# Nanobody mutations against a GDSL family lipase

The target is a GDSL family lipase from a Pseudomonadota bacterium.

Target sequence: MKGTKQHRLMLVGDSMIEYGNWQAWFPHWMVENLGWSGESVGELRRRAELIVRQQQEPDLVLVMIGTNNVAMQDFNFFADYGKILTIFQEGYPGAELVANSLLPMDLRYLAADTLPRVNAQLKDLSPRYGAHYLDVHTHMVDSVGHPLADVLEDEVHLSHFGYTIWAGVLKDFLNSFPPKT

Starting nanobody, numbered sequentially: EVQLVESGGGLVQPGGSLRLSCAASGVTSSDNAMGWFRQAPGKGREFVATHSTRDGDGRTNYADSVKGRFTISRDNAGNSVYLQMNSLRAEDTAVYYCLFFPLPLKSRGDKFLYWGQGTQVTVSS

The predicted pose of the binder on its target:
Amino acid sequence: MKGTKQHRLMLVGDSMIEYGNWQAWFPHWMVENLGWSGESVGELRRRAELIVRQQQEPDLVLVMIGTNNVAMQDFNFFADYGKILTIFQEGYPGAELVANSLLPMDLRYLAADTLPRVNAQLKDLSPRYGAHYLDVHTHMVDSVGHPLADVLEDEVHLSHFGYTIWAGVLKDFLNSFPPKT
Amino acid sequence: EVQLVESGGGLVQPGGSLRLSCAASGVTSSDNAMGWFRQAPGKGREFVATHSTRDGDGRTNYADSVKGRFTISRDNAGNSVYLQMNSLRAEDTAVYYCLFFPLPLKSRGDKFLYWGQGTQVTVSS
């Protein structure tokens, strides 16, 4: 059990979550990094049931998932995404729930509007399940929608600079939240 | 490292069939996704089909343009993927590329995905 002043931040998702050094960015939170490289939305939906049964309720759950679905051209995942949000909403009723945008990708077979269209659907879906939508994507692209220089280290994964942007957006979001006592 | 070897391309008449094969070597996990993309002359690479072993009973996904005509499948070991292409049309003419997505966890040194060299399919009367 943590001390009386420390809030708990749970992050769930794929390699984008797993590879982040979140505890170093949020030293005043107890951070649980539950990223699992290669995970799809459907896999996280099943794992979310296990997480709720096995893990202590956090103060905030951040979900970032769908990168692998887009890479595999599976765009039929929004129903499962809604089920993930429902599982966390019902399993952790005292927690704030955040749906994180997908991030820019440099996969040459994706149409330029693919991620904007997916993120528009996530933005619309999030409040229907009591989740805040956190837009990180627009902070990582230029005015025409291309990834900023040095944000990516490969076609999908973020550089250290990319994580700096994400951490900054998340810090601003957390600072605007009333702390739970 | 993962290496992909495609085979089975060729020349076929409209309405005919072909079966493409792709063997992956250097695989360290039985959980992975494999698939097929294609590239017609002067166009970008277009999604055809994927098969993931990790979403329970396996998950297949098809481009709308090939649904009902193409079937993706795996061998029992899961390291080879096949594309059965039926009712072929002229617009199916392309170089077909195999893909491999390593799943589950990997070191950061692994690539996000691997491409084969491609195999030509030509549908012509």
């Amino acid at each position: 059990m943590k001390g009386t002043k420390q809030h708990r931040l749970m992050l769930v998702g794929d390699s984008m979550i797993e590879y982040g050094n979140w505890q170093a960015w949020f030293p005043h939170w107890m951070v649980e990094n539950l990223g699992w490289s290669g995970e799809s939305v459907g896999e996280l939906r099943r794992r979310a049931e296990l997480i709720v049964r096995q893990q202590q309720e956090p103060d905030l759950v951040l979900v970032m998932i769908g990168t692998n679905n887009v890479a595999m051209q599976d765009f039929n995942f929004f129903a499962d995404y809604g089920k993930i949000l429902t599982i966390f909403q019902e399993g952790y009723p005292g927690a704030e729930l955040v749906a994180n945008s997908l991030l820019p990708m440099d996969l040459r077979y994706l149409a330029a509007d693919t991620l904007p269209r997916v993120n528009a659907q996530l933005k619309d879906l999030s409040p229907r399940y009591g989740a805040h939508y956190l837009d990180v994507h627009t902070h990582m692209v230029d005015s025409v929608g291309h990834p900023l220089a040095d944000v990516l280290e490969d076609e999908v994964h973020l550089s250290h600079f990319g994580y700096t942007i994400w951490a900054g957006v998340l810090k601003d979001f957390l600072n605007s939240f009333p702390p739970k006592t | 490292e993962v290496q992909l070897v495609e085979s089975g391309g060729g020349l076929v008449q409209p309405g005919g069939s072909l079966r493409l094969s792709c063997a992956a070597s250097g695989v360290t996990s039985s959980d992975n996704a494999m698939g097929w993309f294609r590239q017609a002359p002067g166009k970008g690479r277009e999604f055809v089909a994927t098969h993931s072993t990790r979403d329970g009973d396996g998950r297949t996904n098809y481009a709308d343009s090939v649904k009902g005509r193409f079937t993706i499948s795996r061998d029992n070991a899961g390291n080879s993927v096949y594309l059965q292409m039926n009712s072929l049309r002229a617009e199916d003419t392309a170089v077909y590329y195999c893909l491999f997505f390593p799943l589950p966890l990997k070191s950061r040194g692994d690539k996000f995905l691997y491409w084969g060299q491609g195999t030509q399919v030509t549908v012509s009367s």

All structures and binding outcomes here come from computation, not from experiment.

## Trial 1: L105A/K106R

Swapping in L105A/K106R is predicted to strengthen binding, and the variant becomes the running best. In CDR3, K106 has no stable contact, whereas R106 lies against target Y19 and H157 and forms a backbone hydrogen bond to Y19. Position 105 stays peripheral. The new contacts plausibly outweigh the lost salt bridge between binder R108 and target E153.

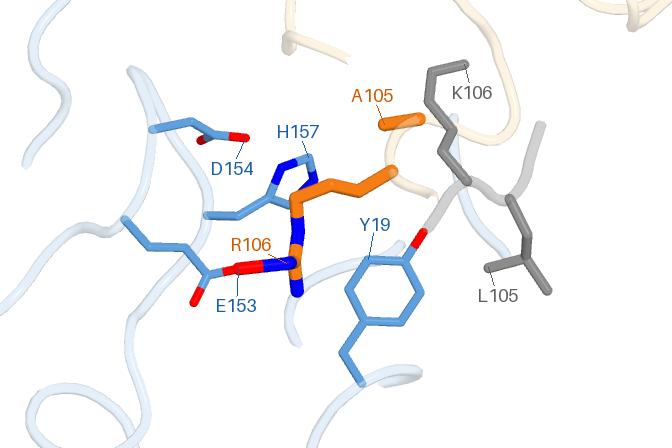
L105A/K106R near target Y19 and H157, with old side chains gray, new ones orange and target residues blue. The close-ups each come from a single predicted structure, whose polar contacts are dashed; the discussion ignores those that don't recur across predictions.

## Trial 2: D55R/F101L

For the D55R/F101L variant, predicted binding deteriorates. In CDR2, R55 reaches target W36, but in CDR3 the smaller L101 only grazes target M72, which F101 packs against. Binder N61 also loses its hydrogen bond to the M72 backbone, so loosening there may be responsible.

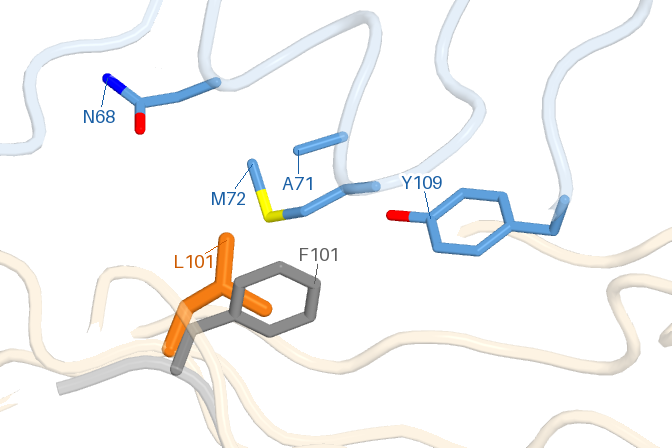
F101L beside target A71 and M72.

## Trial 3: A33V/F112S

A33V/F112S sends predicted binding sharply downward. No reliable complex emerges. In the running best, A33 in CDR1 touches target M72, and F112 in CDR3 covers target A71, L107, V156 and H157. Serine probably cannot fill that largely nonpolar patch, although valine could also crowd M72.

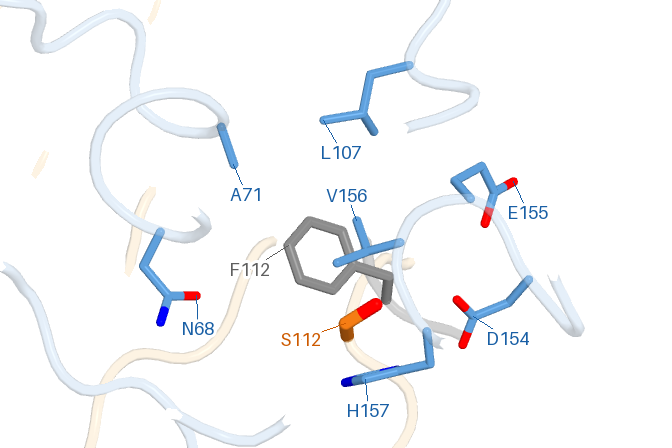
F112S with target A71, L107, V156 and H157.

## Trial 4: T50L/R54L/G56I/P104Y

Introducing T50L/R54L/G56I/P104Y is expected to give a weaker binder. L50, I56 and Y104 add packing, including against target M72 and W36. However, L54 cannot keep the arginine's salt bridge to target E43 or its hydrogen bond to the target S37 backbone. The added nonpolar surface apparently does not compensate.

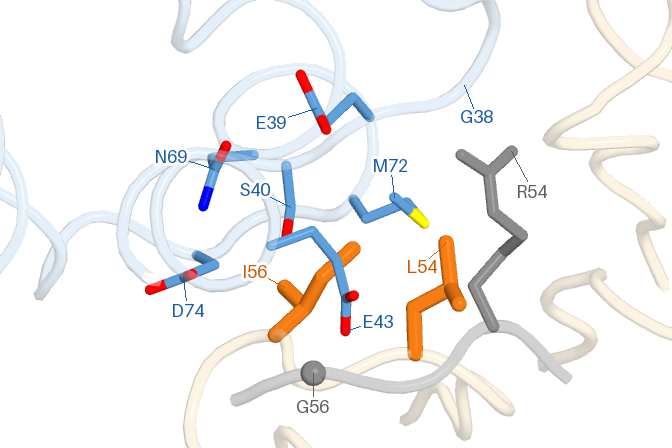
R54L and G56I near target S40, E43, M72 and D74.

## Trial 5: R106P/L113F

With R106P/L113F, modelled binding deteriorates greatly. The nanobody's placement becomes uncertain. Proline removes the side chain lying against target Y19 and H157, lacks a backbone NH and may distort CDR3. L113 only skims the target, but a bulkier phenylalanine there could also contribute.

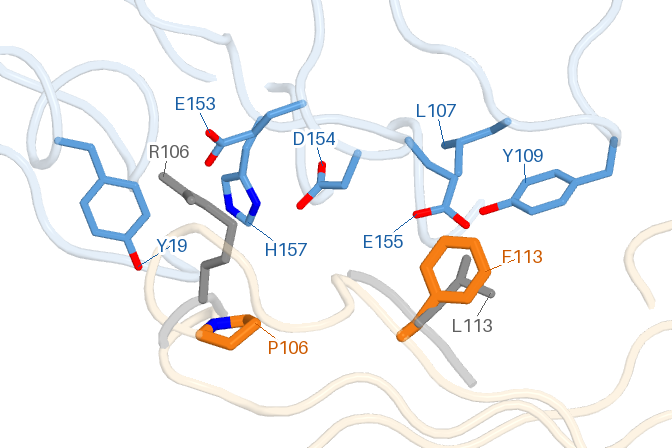
R106P/L113F with target Y19, Y109, E155 and H157.

## Trial 6: R54S/F101L

R54S/F101L leaves predicted binding about level, so the running best stands. S54 gives up the salt bridge to target E43, while L101 contacts target A71 and M72. Binder N61 loses two hydrogen bonds, but T50 gains one and L103 meets target N68, which may balance the losses.

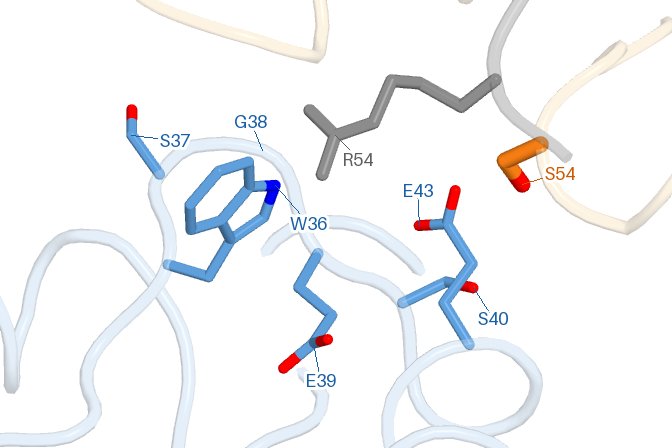
R54S near target S37, G38 and E43.

## Trial 7: D57G/F101W

Swapping in D57G/F101W gives a binder predicted to be about equally good, and it is not kept. G57 removes a negative charge near target D80, and binder R59 gains a salt bridge to target D74, without evident benefit. W101 rests on target M72 as phenylalanine does.

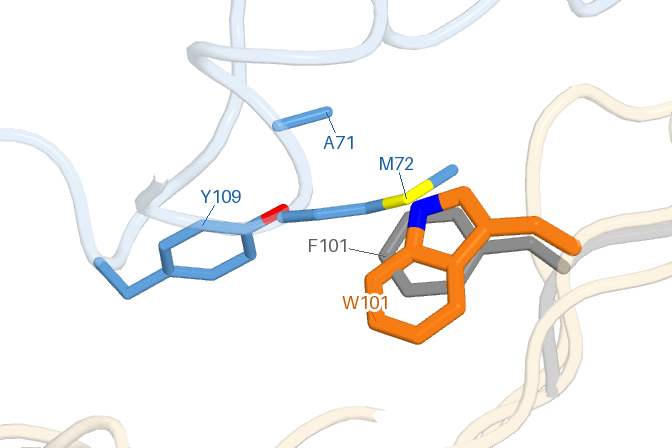
F101W beside target A71, M72 and Y109.

## Trial 8: R54K/L113D

For R54K/L113D, computed binding deteriorates severely. The pose shifts: K54 retains the salt bridge to target E43 but hydrogen-bonds to the backbone of target G38 instead of S37, and D113 meets target Y109. These contacts do not explain so large a loss.

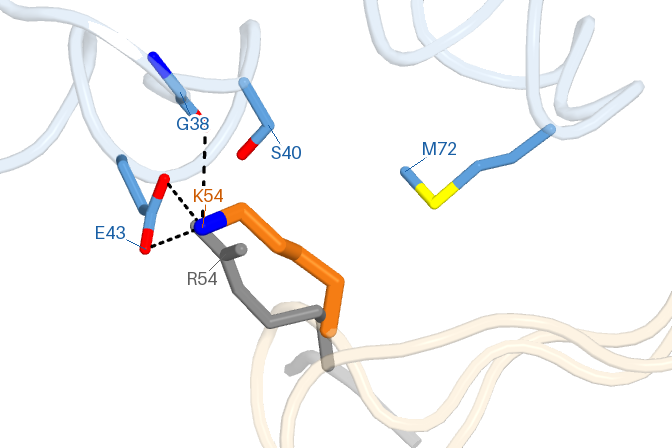
R54K near target G38, S40, E43 and M72.

## Trial 9: D55Y/F112R

The predicted direction for binding with D55Y/F112R is steeply downward. No dependable pose is found. D55 has little contact to lose, whereas F112 sits against target A71, L107, V156 and H157. Arginine is probably a poor match for that patch, though its effect is not isolated.

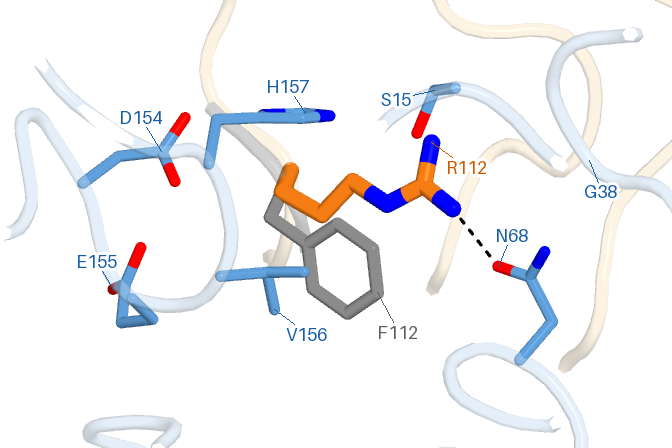
F112R with target D154, E155, V156 and H157.

## Trial 10: R54G/D57E/L103P/F112E

Introducing R54G/D57E/L103P/F112E is expected to leave binding about the same, and the running best stays. The salt bridge to target E43 and most of the packing by F112 disappear. In a shifted pose, E112 hydrogen-bonds to target H157, and binder T50 and R59 bond to the target backbone at M72 and N76. This rearrangement may offset the missing ring.

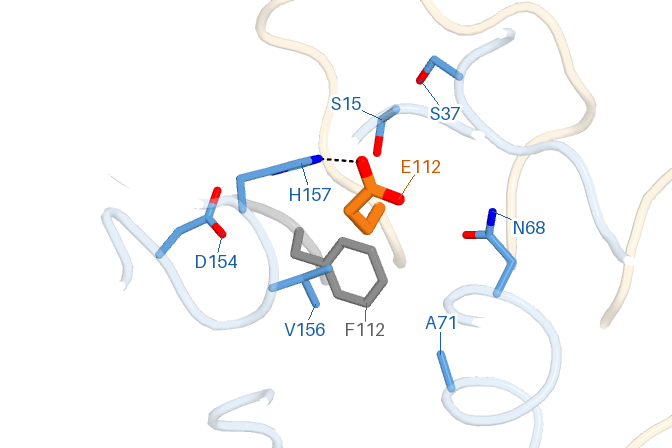
F112E near target A71, V156 and H157.

## Trial 11: D55G/D57L/P104E/R106F

For D55G/D57L/P104E/R106F, predicted binding declines. F106 preserves the contacts with target Y19 and H157, E104 only brushes the target, and G55 and L57 make no lasting contact. The contacts offer no clear cause, but a more negative CDR3 may be less suited to nearby target E153 and D154.

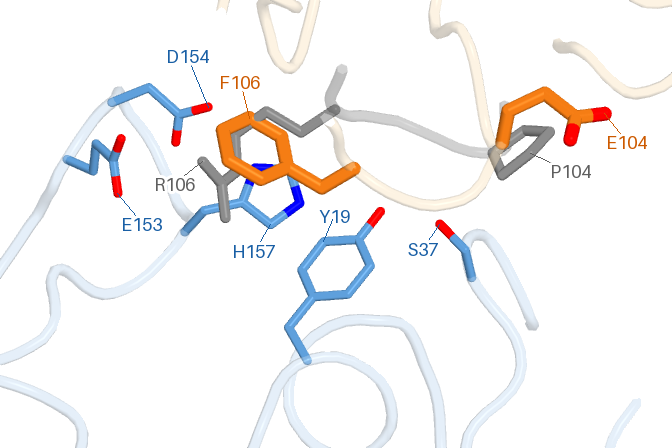
P104E and R106F near target Y19, E153, D154 and H157.

## Trial 12: D55N/F112Q

D55N/F112Q moves predicted binding far downward. The binder cannot be placed with confidence. D55N is a modest change at a marginal contact, so the likelier cause is trading the ring against target A71, L107, V156 and H157 for a flexible, polar glutamine.

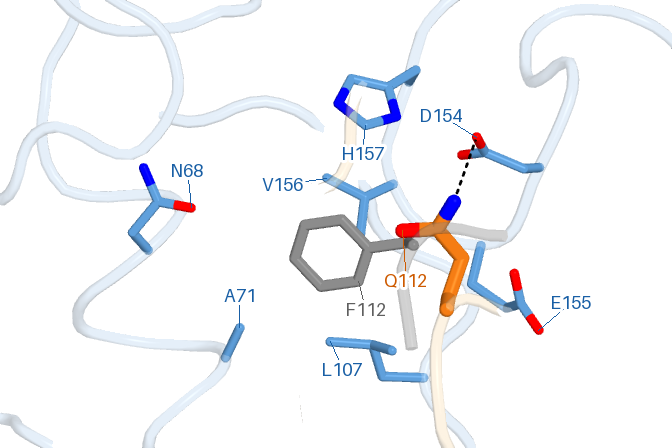
F112Q with target A71, L107, V156 and H157.

## Trial 13: P104G/R106K

Swapping in P104G/R106K is predicted to yield a stronger binder, which becomes the running best. K106 loses the packing against target H157 but keeps the Y19 contacts and forms salt bridges to target E153 and D154. Because the same lysine has no stable contact in the starting design, G104 and A105 may help the loop position it.

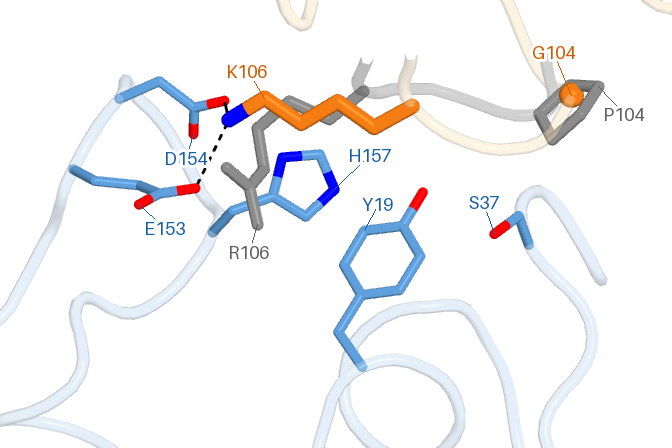
P104G/R106K near target Y19, E153 and D154.

## Trial 14: R54K/A105I

With R54K/A105I, modelled binding weakens. K54 still touches target G38 and E43 but loses the salt bridge and the hydrogen bond to target S37, while I105 adds no packing. Arginine's branched head may span these partners better than lysine's single amine.

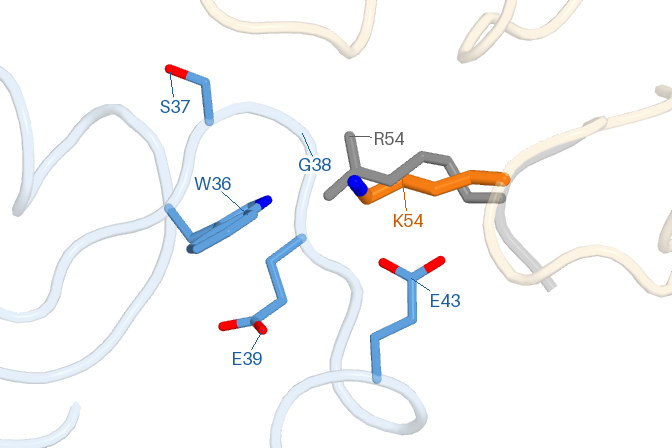
R54K beside target S37, G38 and E43.

## Trial 15: D55R/F101L/K106R/L113E

Predicted binding moves upward with D55R/F101L/K106R/L113E, and all four mutations are carried forward. Where L113 makes only glancing contact, E113 lies along target L107, R108, Y109 and E155. Despite the like charges, it forms a backbone hydrogen bond to E155, and binder F112 gains one too. R106 keeps the salt bridge to target D154 and trades Y19 and E153 for a hydrogen bond and packing with H157.

R55 meets target W36, shedding both a repulsion from target E43 and a salt bridge to target R46. L101 retains target A71 but not M72. Since D55R/F101L fares worse in trial 2, the gain plausibly depends on the other CDR3 changes.

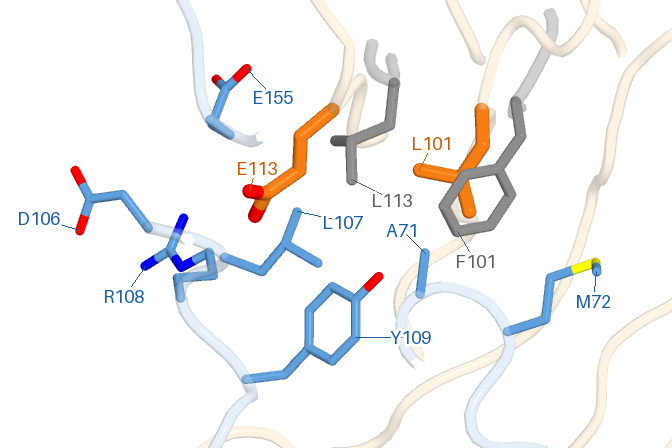
F101L and L113E near target A71, L107, R108, Y109 and E155.

## Trial 16: A33E/L103F

Introducing A33E/L103F is expected to leave a much weaker binder. E33 places a charge against nonpolar target M72. F103 reaches target N68 but loses the backbone-to-backbone hydrogen bond that L103 makes with target G38. Either change could account for the drop.

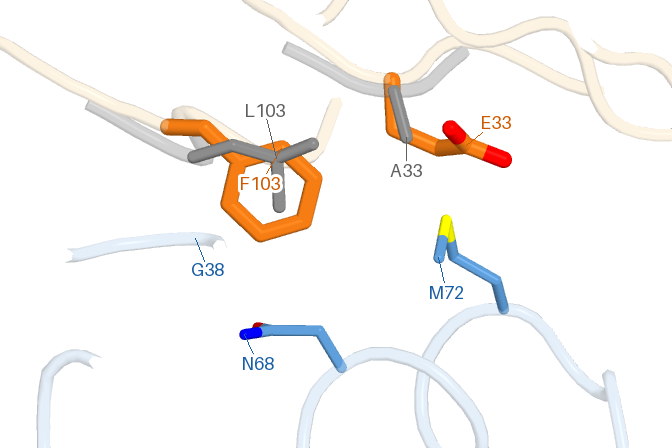
A33E/L103F beside target G38, N68 and M72.

## Trial 17: A105S/E113G

For A105S/E113G, computed binding deteriorates sharply. S105 remains peripheral, while G113 loses the contacts with target L107, R108, Y109 and E155. Binder F112 also loses its backbone hydrogen bond, and binder W115 leaves target R108. The glutamate therefore seems to hold this stretch in place.

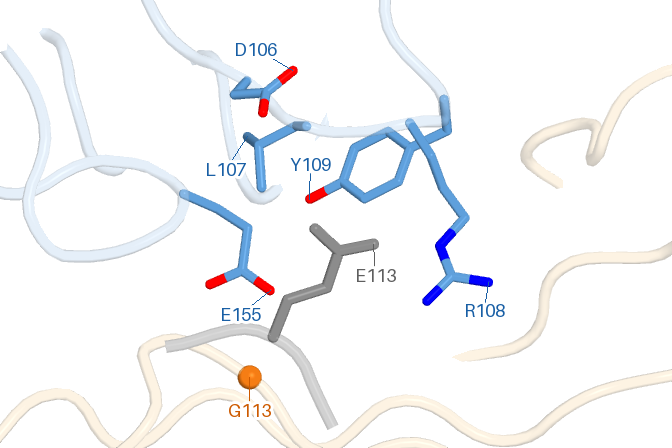
E113G near target L107, R108, Y109 and E155.

## Trial 18: L103N/F112P

L103N/F112P drives predicted binding steeply downward. No trustworthy pose results. Proline removes both the aromatic ring and the backbone NH at a position that hydrogen-bonds to target E155. Asparagine may also disturb the contact of position 103 with target G38.

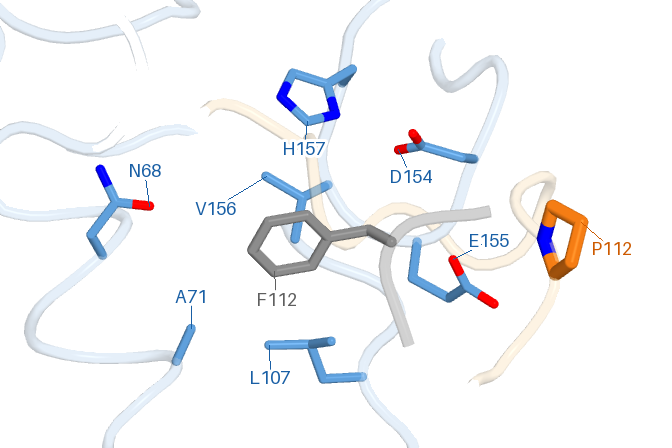
F112P with target A71, L107, E155, V156 and H157.

## The resulting design and the target's preferences

The best design overall comes from trial 15. It carries D55R/F101L/P104G/L105A/K106R/L113E, has a confidently modelled interface and is predicted to bind far better than the starting nanobody.

Final sequence: EVQLVESGGGLVQPGGSLRLSCAASGVTSSDNAMGWFRQAPGKGREFVATHSTRRGDGRTNYADSVKGRFTISRDNAGNSVYLQMNSLRAEDTAVYYCLFLPLGARSRGDKFEYWGQGTQVTVSS

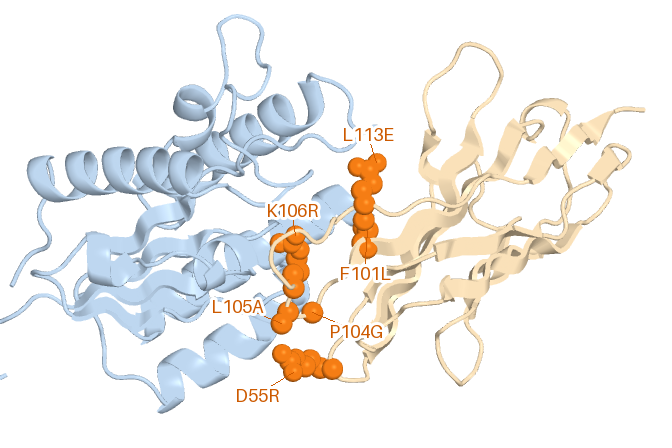
The final complex, with the target pale blue, the binder pale orange and side chains that differ from the start as orange spheres.

The predictions favor a CDR3 with phenylalanine at 112 against target A71, L107, V156 and H157, and glutamate at 113 along target residues 107–109. They also favor arginine or lysine at 106 near target D154, small residues at 104 and 105, and leucine at 103 against target G38. Position 101 appears to tolerate several hydrophobic side chains.

In CDR2, arginine at 54 suits target S37 and E43, although serine and glycine variants hold level alongside other mutations. Binder A33, T50 and N61 engage target M72, while framework F37, F47 and W115 cover target Q73 and Y109 between them.

The predictions disfavor variants with proline at 106, glycine or aspartate at 113, lysine at 54 or larger residues at 33. Replacing F112 accompanies a large predicted loss in every case except one glutamate variant with a shifted pose. Every trial combines mutations, so these single-position preferences remain inferences.